Q: The target is a post-transcriptional regulator from Bacillales, and the chain shown may be only one domain of it.
Target sequence: MSEKELMRCIEDLCNIKAEEFRMYGYENVTGEQIWACVSENYRRGWPRLNRLVNDIMSLKANRFMNWLMLSVYKD
The binder is an antibody Fv, with a heavy chain (VH) and a light chain (VL).
Starting antibody: VH: EVQLVESGGGLVQPGGSLRLSCAASEFISGFYGMSWVRQAPGKGLEWVSVIRPFGKTYYADSVKGRFTISRDSSKNTLYLQMNSLRAEDTAVYYCARQDGNSGSPYWGQGTLVTVSS VL: DIQMTQPPSPLFASVGDRVTITCRASQSISSALAWYQQKPGKAPKLLIYKASNLYSGVPSRFSGSGSETEFTLTISSLQPDDFATYYCQQHYSSSYTFGQGTKVEIK

Predicted complex (target, then binder):
Amino acid sequence: MSEKELMRCIEDLCNIKAEEFRMYGYENVTGEQIWACVSENYRRGWPRLNRLVNDIMSLKANRFMNWLMLSVYKD
Amino acid sequence: EVQLVESGGGLVQPGGSLRLSCAASEFISGFYGMSWVRQAPGKGLEWVSVIRPFGKTYYADSVKGRFTISRDSSKNTLYLQMNSLRAEDTAVYYCARQDGNSGSPYWGQGTLVTVSS
Amino acid sequence: DIQMTQPPSPLFASVGDRVTITCRASQSISSALAWYQQKPGKAPKLLIYKASNLYSGVPSRFSGSGSETEFTLTISSLQPDDFATYYCQQHYSSSYTFGQGTKVEIK
């Protein structure tokens, strides 16, 4: 998978996850916020694709909202 | 280990243009925010611009309209196109990975831009 | 833009001193503040992010505290390697502004 294809895949997955959270009532969630939350754990090492996909799709809304409130990524 | 290397600095006349490059050692740097930060001789750090992972860009007021940040993910390279250069743009320019909520853990060594007649 | 203010440089200290450097934001930035150390001719090094989180590999004598508008970097027992300039940076908005820097010099 090319880097361009991987970035599009990540963006698409994060946007899908953001839509899931918005459907639960968490307004103004963006895919970029999802990615910032998930990728924080990758600073020291990039994961294999299956872990990356699982980390995005299994992210819990309460964990994300707690992260967002403590780590004000608001733009 | 992530390594960032700037290049493209040099001497340029006022009103001239220059393009800086920042080569990243690992492709994953394209999946994070990347910033340009400058430091004039004997002065403090000044944030210049950022490109966020999904492509949004932001600029300091002092460079808005003159500088353009961009990224070529296929080359793992960040760029800063600097137009209409002024003496006050003279500085060492650093690229840094800007992680948003985690600050900037990785920096290049810097490249010097001198704007002078 | 969010403006970050550090007290005037230099701050004079001796090895072994407890050193405290402050940083004030022009508006609330919650805990979105990083501290960097810089030595002449070198790139800045990240010390602290999110006001109080010690970056990996940074000695435990460094600590950060504060929230909203007032922040503090503390060096519990100054070492010779710690004579440097220290910058705060807000990472609350994507304008990522820095303070002016506080230079710690030998007394």
Residues are numbered straight along each chain, not by an antibody scheme. What does the site look like?

A: It is mostly helical, with a loop at W46 and a tail from S71 to D75. Target residues L6, M7, I10, W35 and W46 offer a greasy, aromatic surface. Around it sit acidic E3, E11, E32 and E40, and basic R43 and R44. In the starting model, VH F31 and F54 cover the greasy part, VH R52 pairs with E32, and VL K50 pairs with E40. Both the structures and the verdicts here are computed; no affinity has been measured, so real binding remains unknown.

Q: Take R52L/G100Y, in CDR-H2 and CDR-H3 of VH. Would the design bind better or worse than the starting antibody, the first incumbent?

A: Much worse, by the prediction. In the incumbent, VH R52 forms a salt bridge with E32, hydrogen-bonds to Y73 and reaches D75, while G100 only brushes Y73. The model doesn't settle where the new side chains go. A likely reason is that leucine has no positive charge to offer E32, but the two changes aren't separated. The incumbent stays.

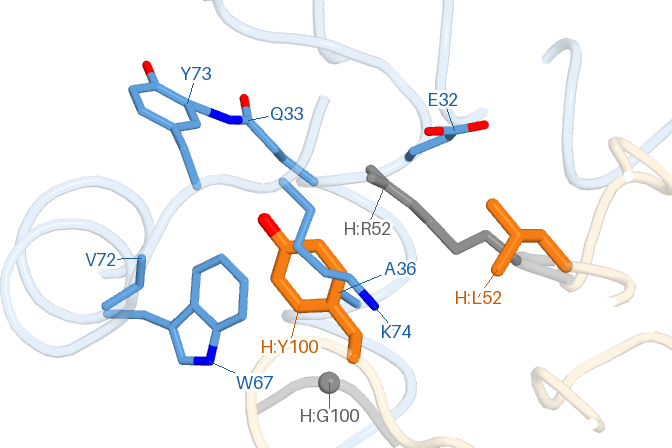
Close-up of VH R52L/G100Y near target residues E32, A36 and Y73, with the old side chains gray, the new ones orange and the target blue. Each close-up shows one of several predicted models, with close polar atoms joined by dashes; only those that persist from model to model count as bonds in the text.

Q: Next, VH F54K in CDR-H2 with VL K50Y in CDR-L2. How would you characterise the outcome?

A: Severely impaired binding, as predicted. VH F54 nestles among M7, E11, C14, G31, E32 and W35, and VL K50 holds a salt bridge with E40. Neither replacement gets a reliable placement. Putting a charged chain where an aromatic ring meets M7 and W35 probably hurts, though losing the lysine at VL 50 may contribute. The incumbent is unchanged.

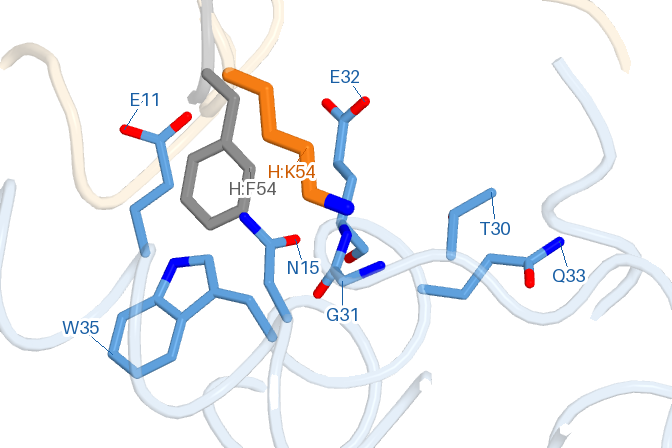
Close-up of VH F54K, laid onto the earlier design's pose, near target residues E11, E32 and W35.

Q: Suppose VH F54K is paired with VL K50M instead. Would that design beat the incumbent?

A: Probably not; it is expected to fall far short. The same contacts are at stake: the phenylalanine's greasy surroundings and the lysine's salt bridge with E40. Methionine, like tyrosine, can't replace that charge. Again the new side chains have no dependable position, and the two effects can't be split. The incumbent holds.

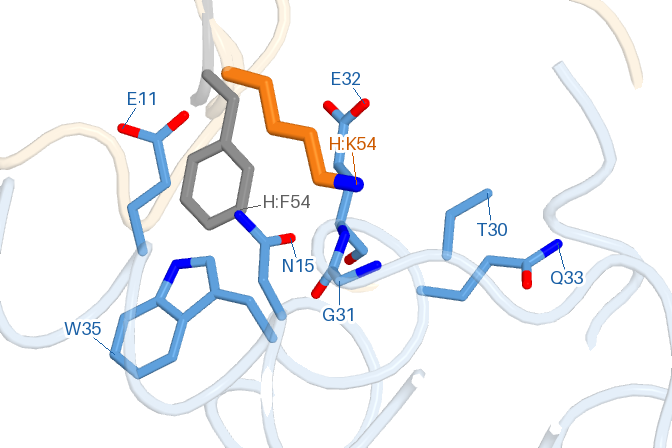
Close-up of VH F54K from the pairing with VL K50M, laid onto the earlier pose, near target residues G31, E32 and W35.

Q: What do VH Y32Q in CDR-H1, VH G100D in CDR-H3 and VL Y49I in the framework do together?

A: They strongly erode predicted binding. VH Y32 packs against W46, while VH G100 and VL Y49 merely graze Y73 and R43. The variant's contacts can't be read with confidence. Glutamine has no aromatic ring to set against W46, which may be part of the loss; the other two changes remain possible causes. The incumbent carries on.

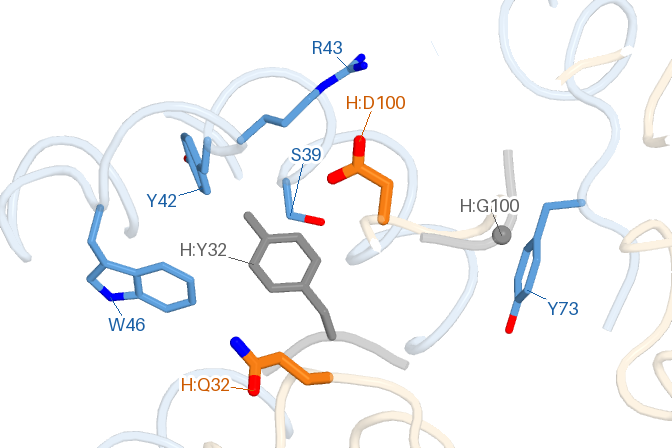
Close-up of VH Y32Q/G100D near target residues Y42, R43, W46 and Y73.

Q: What about VH F54K/R97W, the second change being in CDR-H3? Better or worse?

A: Far worse, apparently. VH F54 gives up its place against M7 and W35, while R97 has only a glancing contact with R43 to lose. Neither new residue is placed securely. The mismatch between lysine's charge and a greasy surface fits here too, but R97W isn't tested alone. The incumbent remains.

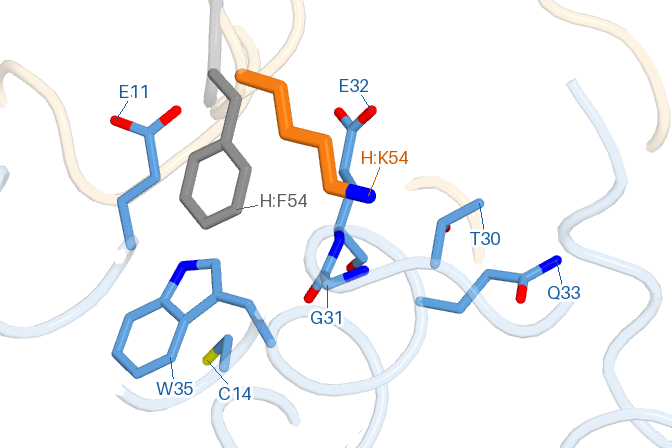
Close-up of VH F54K from the pairing with R97W, laid onto the earlier pose, near target residues E11, E32 and W35.

Q: Now VH F54H/Y58E, both in CDR-H2, with VL S56Y in CDR-L2. Characterise that.

A: Badly impaired binding, according to the model. VH F54 has its broad packing, Y58 lies lightly against D75, and VL S56 hydrogen-bonds to R44. None of the substitutes has a trustworthy pose. Histidine keeps a ring but is more polar than phenylalanine, so it probably suits M7 and W35 less well. With three changes, that is only a partial account. The incumbent stays.

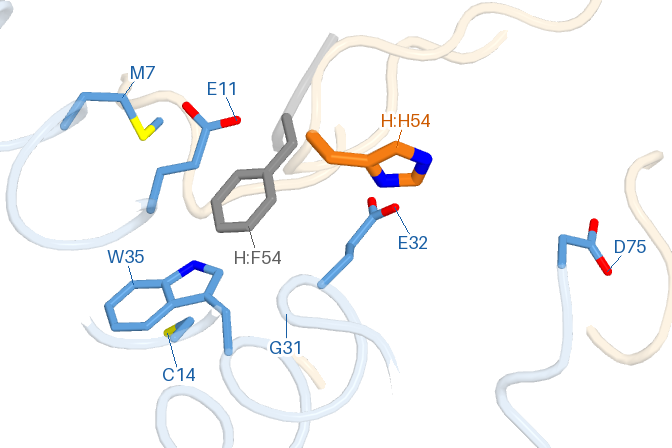
Close-up of VH F54H, laid onto the earlier design's pose, near target residues M7, E11, E32 and W35.

Q: If VH Y32E were built with VL S56Q, would it beat the incumbent?

A: Probably not; it is predicted to fall short, though less drastically than the designs before it. VH Y32 packs on W46 and VL S56 hydrogen-bonds to R44; what replaces those contacts is unclear. Glutamate brings charge and no aromatic ring to W46, a plausible weakness, but S56Q may matter too. The incumbent is kept.

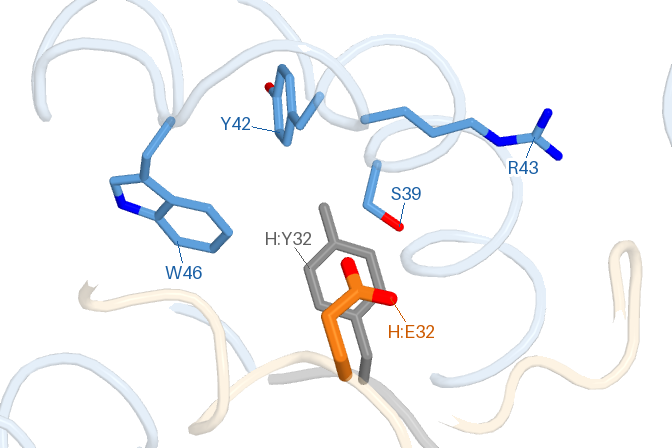
Close-up of VH Y32E near target residues Y42, R43 and W46.

Q: And VH R52G with VL Y49N?

A: It erodes binding, the prediction says. VH R52's salt bridge with E32 and its bonds to Y73 and D75 disappear, and neither new residue keeps a stable contact. VH F31 also lets go of L6, M7 and I10. Glycine has no side chain to answer E32's charge, which likely contributes alongside any effect of Y49N. The incumbent stands.

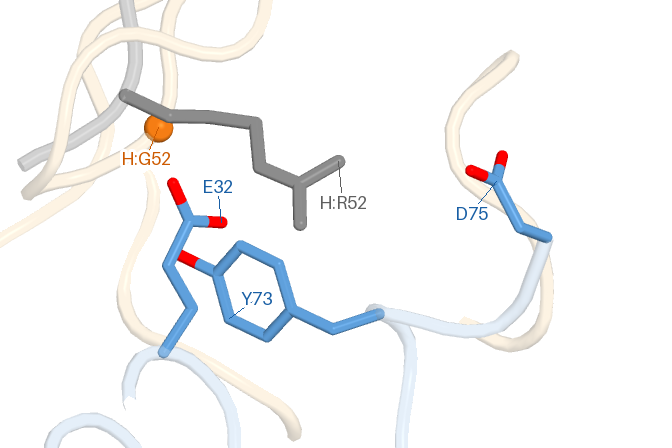
Close-up of VH R52G near target residues E32, Y73 and D75.

Q: Try VH Y58W/G100Y, in CDR-H2 and CDR-H3. Better or worse?

A: Better, the model suggests, so this becomes the incumbent. VH Y100 packs on E32, A36 and Y73 and hydrogen-bonds to E32, where glycine barely made contact. W58 still only skims D75. VH F54 adds I10, and VL K50 now bonds to the backbone of L70, while VH F27 loses E3. The larger, aromatic Y100 plausibly helps, but W58 came with it.

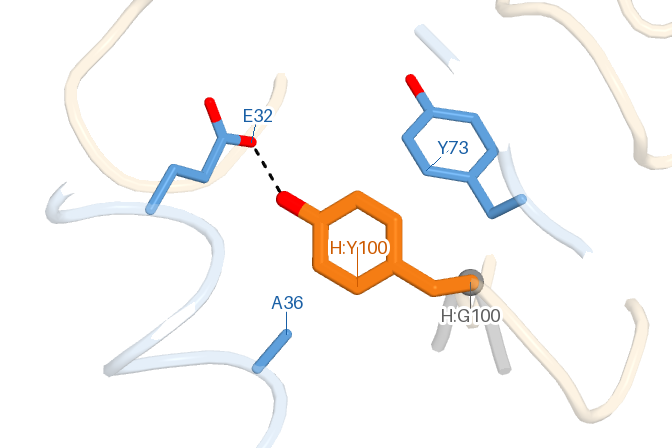
Close-up of VH G100Y near target residues E32, A36 and Y73.

Q: On that incumbent, characterise VH F27G/R52N, in CDR-H1 and CDR-H2.

A: Impaired binding, as computed. F27 has no lasting contact before or after. N52 still packs on and hydrogen-bonds to E32, but the salt bridge and the contacts with Y73 are gone. The pose also shifts, taking VH F31 off M7 and I10 and onto S39 and Y42. Asparagine's lack of charge beside E32 is one likely factor. The incumbent is retained.

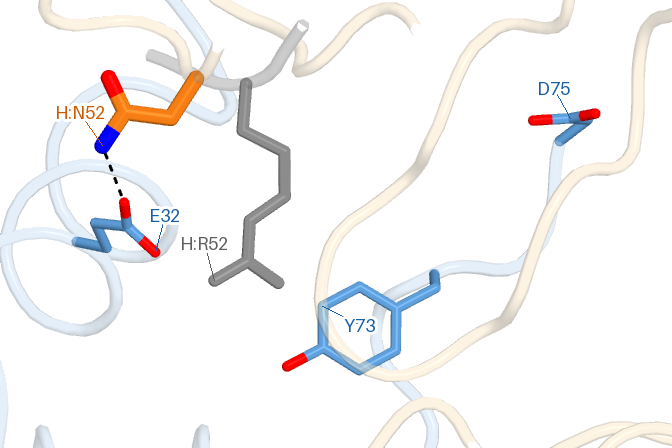
Close-up of VH R52N near target residues E32, Y73 and D75.

Q: Would VH I28M, in CDR-H1, with VL S30N/K50Y, in CDR-L1 and CDR-L2, beat the incumbent?

A: Most likely not; it is predicted to be far behind. VH M28 keeps W46 and adds E3, and VL N30 grazes V72 just as S30 does. VL Y50 keeps the bond to L70's backbone but trades V72 for L70 and S71. Elsewhere, VH N101 loses its bond to Y73's backbone and VL A32 leaves V72. These mixed shifts don't clearly explain so large a drop. The incumbent stays.

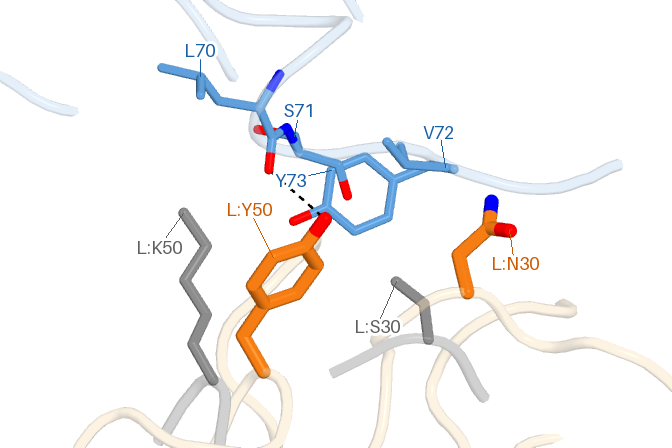
Close-up of VL S30N/K50Y near target residues L70, S71 and V72.

Q: What do VH I28T/P105D, in CDR-H1 and CDR-H3, with VL Y55E in CDR-L2, do to binding?

A: They boost it, by the prediction, and the design becomes the incumbent. VH D105 and VL E55, at positions that had no steady contact, both form salt bridges with R43. VH T28 moves from W46 to E3. The pose shifts: VH Y32 and R97 gain contacts with R43, while F31 gives up W35. Negative charges near basic R43 are a sensible reason, but the three changes share the credit.

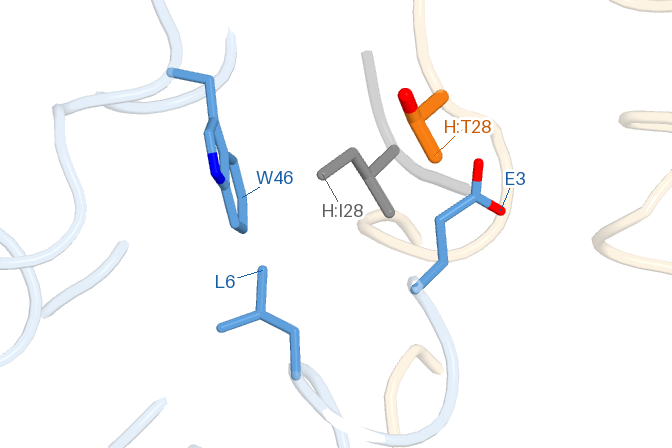
Close-up of VH I28T near target residues E3, L6 and W46.

Q: Against that incumbent, is VH Y32F/N101H, in CDR-H1 and CDR-H3, better or worse?

A: Worse, apparently. F32 still packs on R43 and W46 but, lacking a hydroxyl, loses the hydrogen bond to Y42's backbone, a likely cost. H101 keeps its bond to A36's backbone and its packing on E40, but packs on W67 instead of hydrogen-bonding to it. F31 regains I10 and W35, evidently without making up the difference. Neither change is isolated, and the incumbent stays.

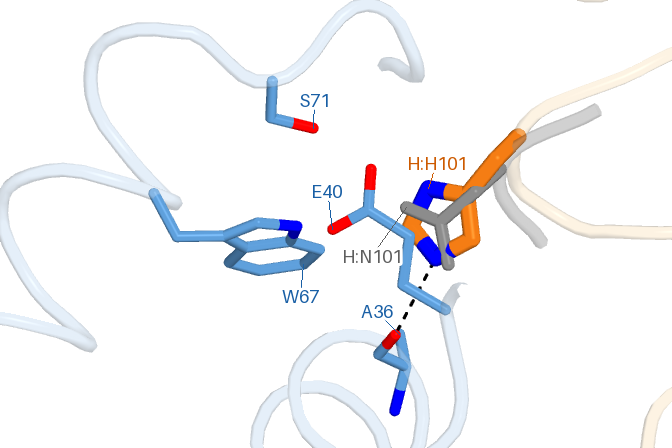
Close-up of VH N101H near target residues A36, E40 and W67.

Q: Characterise VH R97K/D105Y, both in CDR-H3, with VL Y49K in the framework.

A: Heavily impaired binding, in the model's view. VH R97 loses its hydrogen bond to R43's backbone, and D105 its salt bridge with R43. VL Y49 gives up a hydrogen bond to R44, and the lysine there sits near R43. Removing a negative charge and adding a positive one beside R43 is probably unfavorable. The pose shifts as well, so blame can't be divided. The incumbent remains.

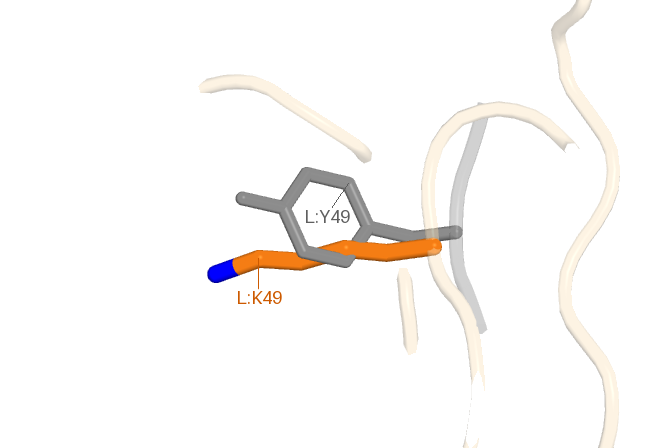
Close-up of VL Y49K, with the old binder laid onto the new pose; no target residue is close enough to be drawn.

Q: Would VH R52K, in CDR-H2, with VL S30N, in CDR-L1, beat the incumbent?

A: Most likely, yes; it is predicted to be better and takes over as the incumbent. The contacts don't show why. VH K52 only brushes E32 and Y73, where arginine made a salt bridge with E32. VL N30 packs on S71 in place of S30's hydrogen bond to L70's backbone. Lysine does keep the positive charge near E32, but neither change can be credited alone.

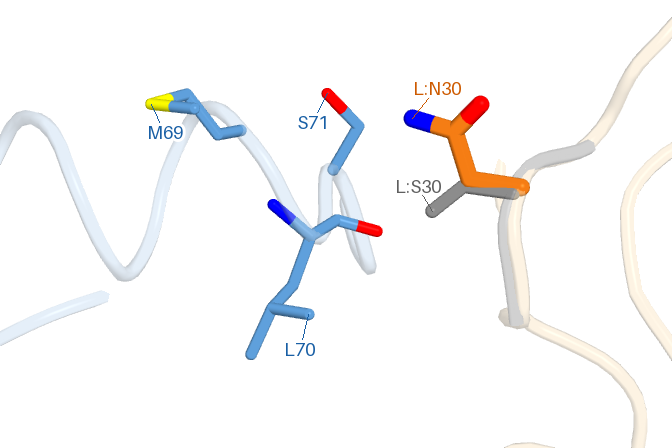
Close-up of VL S30N near target residues M69, L70 and S71.

Q: Which design is the overall best?

A: This last one, which carries VH I28T/R52K/Y58W/G100Y/P105D and VL S30N/Y55E. It is predicted to bind far better than the starting antibody.
Final antibody: VH: EVQLVESGGGLVQPGGSLRLSCAASEFTSGFYGMSWVRQAPGKGLEWVSVIKPFGKTWYADSVKGRFTISRDSSKNTLYLQMNSLRAEDTAVYYCARQDYNSGSDYWGQGTLVTVSS VL: DIQMTQPPSPLFASVGDRVTITCRASQSINSALAWYQQKPGKAPKLLIYKASNLESGVPSRFSGSGSETEFTLTISSLQPDDFATYYCQQHYSSSYTFGQGTKVEIK

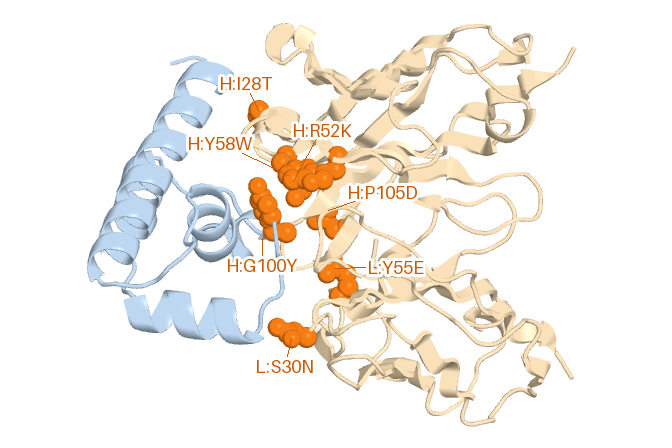
The whole final complex, with the target pale blue, the binder pale orange and the side chains that differ from the start shown as orange spheres.

Q: So what does this target want from a binder?

A: The predictions favor a greasy aromatic core. VH F54 should stay phenylalanine against M7, I10 and W35: lysine and histidine there both go with large losses, always in company. VH F31 covers E3, L6, M7 and W46. VH Y32 seems to need both ring and hydroxyl, since glutamine, glutamate and phenylalanine all appear in weaker designs.

Around that core, charge should complement the target. At VH 52, near E32, the designs with leucine, glycine or asparagine fall behind, while lysine appears in the best one, so a positive residue looks safest. VL K50 pairs with E40, and designs replacing it with tyrosine or methionine do much worse. Near R43, acidic VH D105 and VL E55 suit the site, and extra positive charge is best avoided.

VH Y100 fits against E32, A36 and Y73, though it also appears in one losing design, alongside R52L. VH N101 bridges A36, E40 and W67, and VL S94 holds D75 at the tail. VL Y49, which bonds to R44, is best left alone: isoleucine, asparagine and lysine all come with losses. VL N30 appears in both a losing and a winning design, so its own value stays open.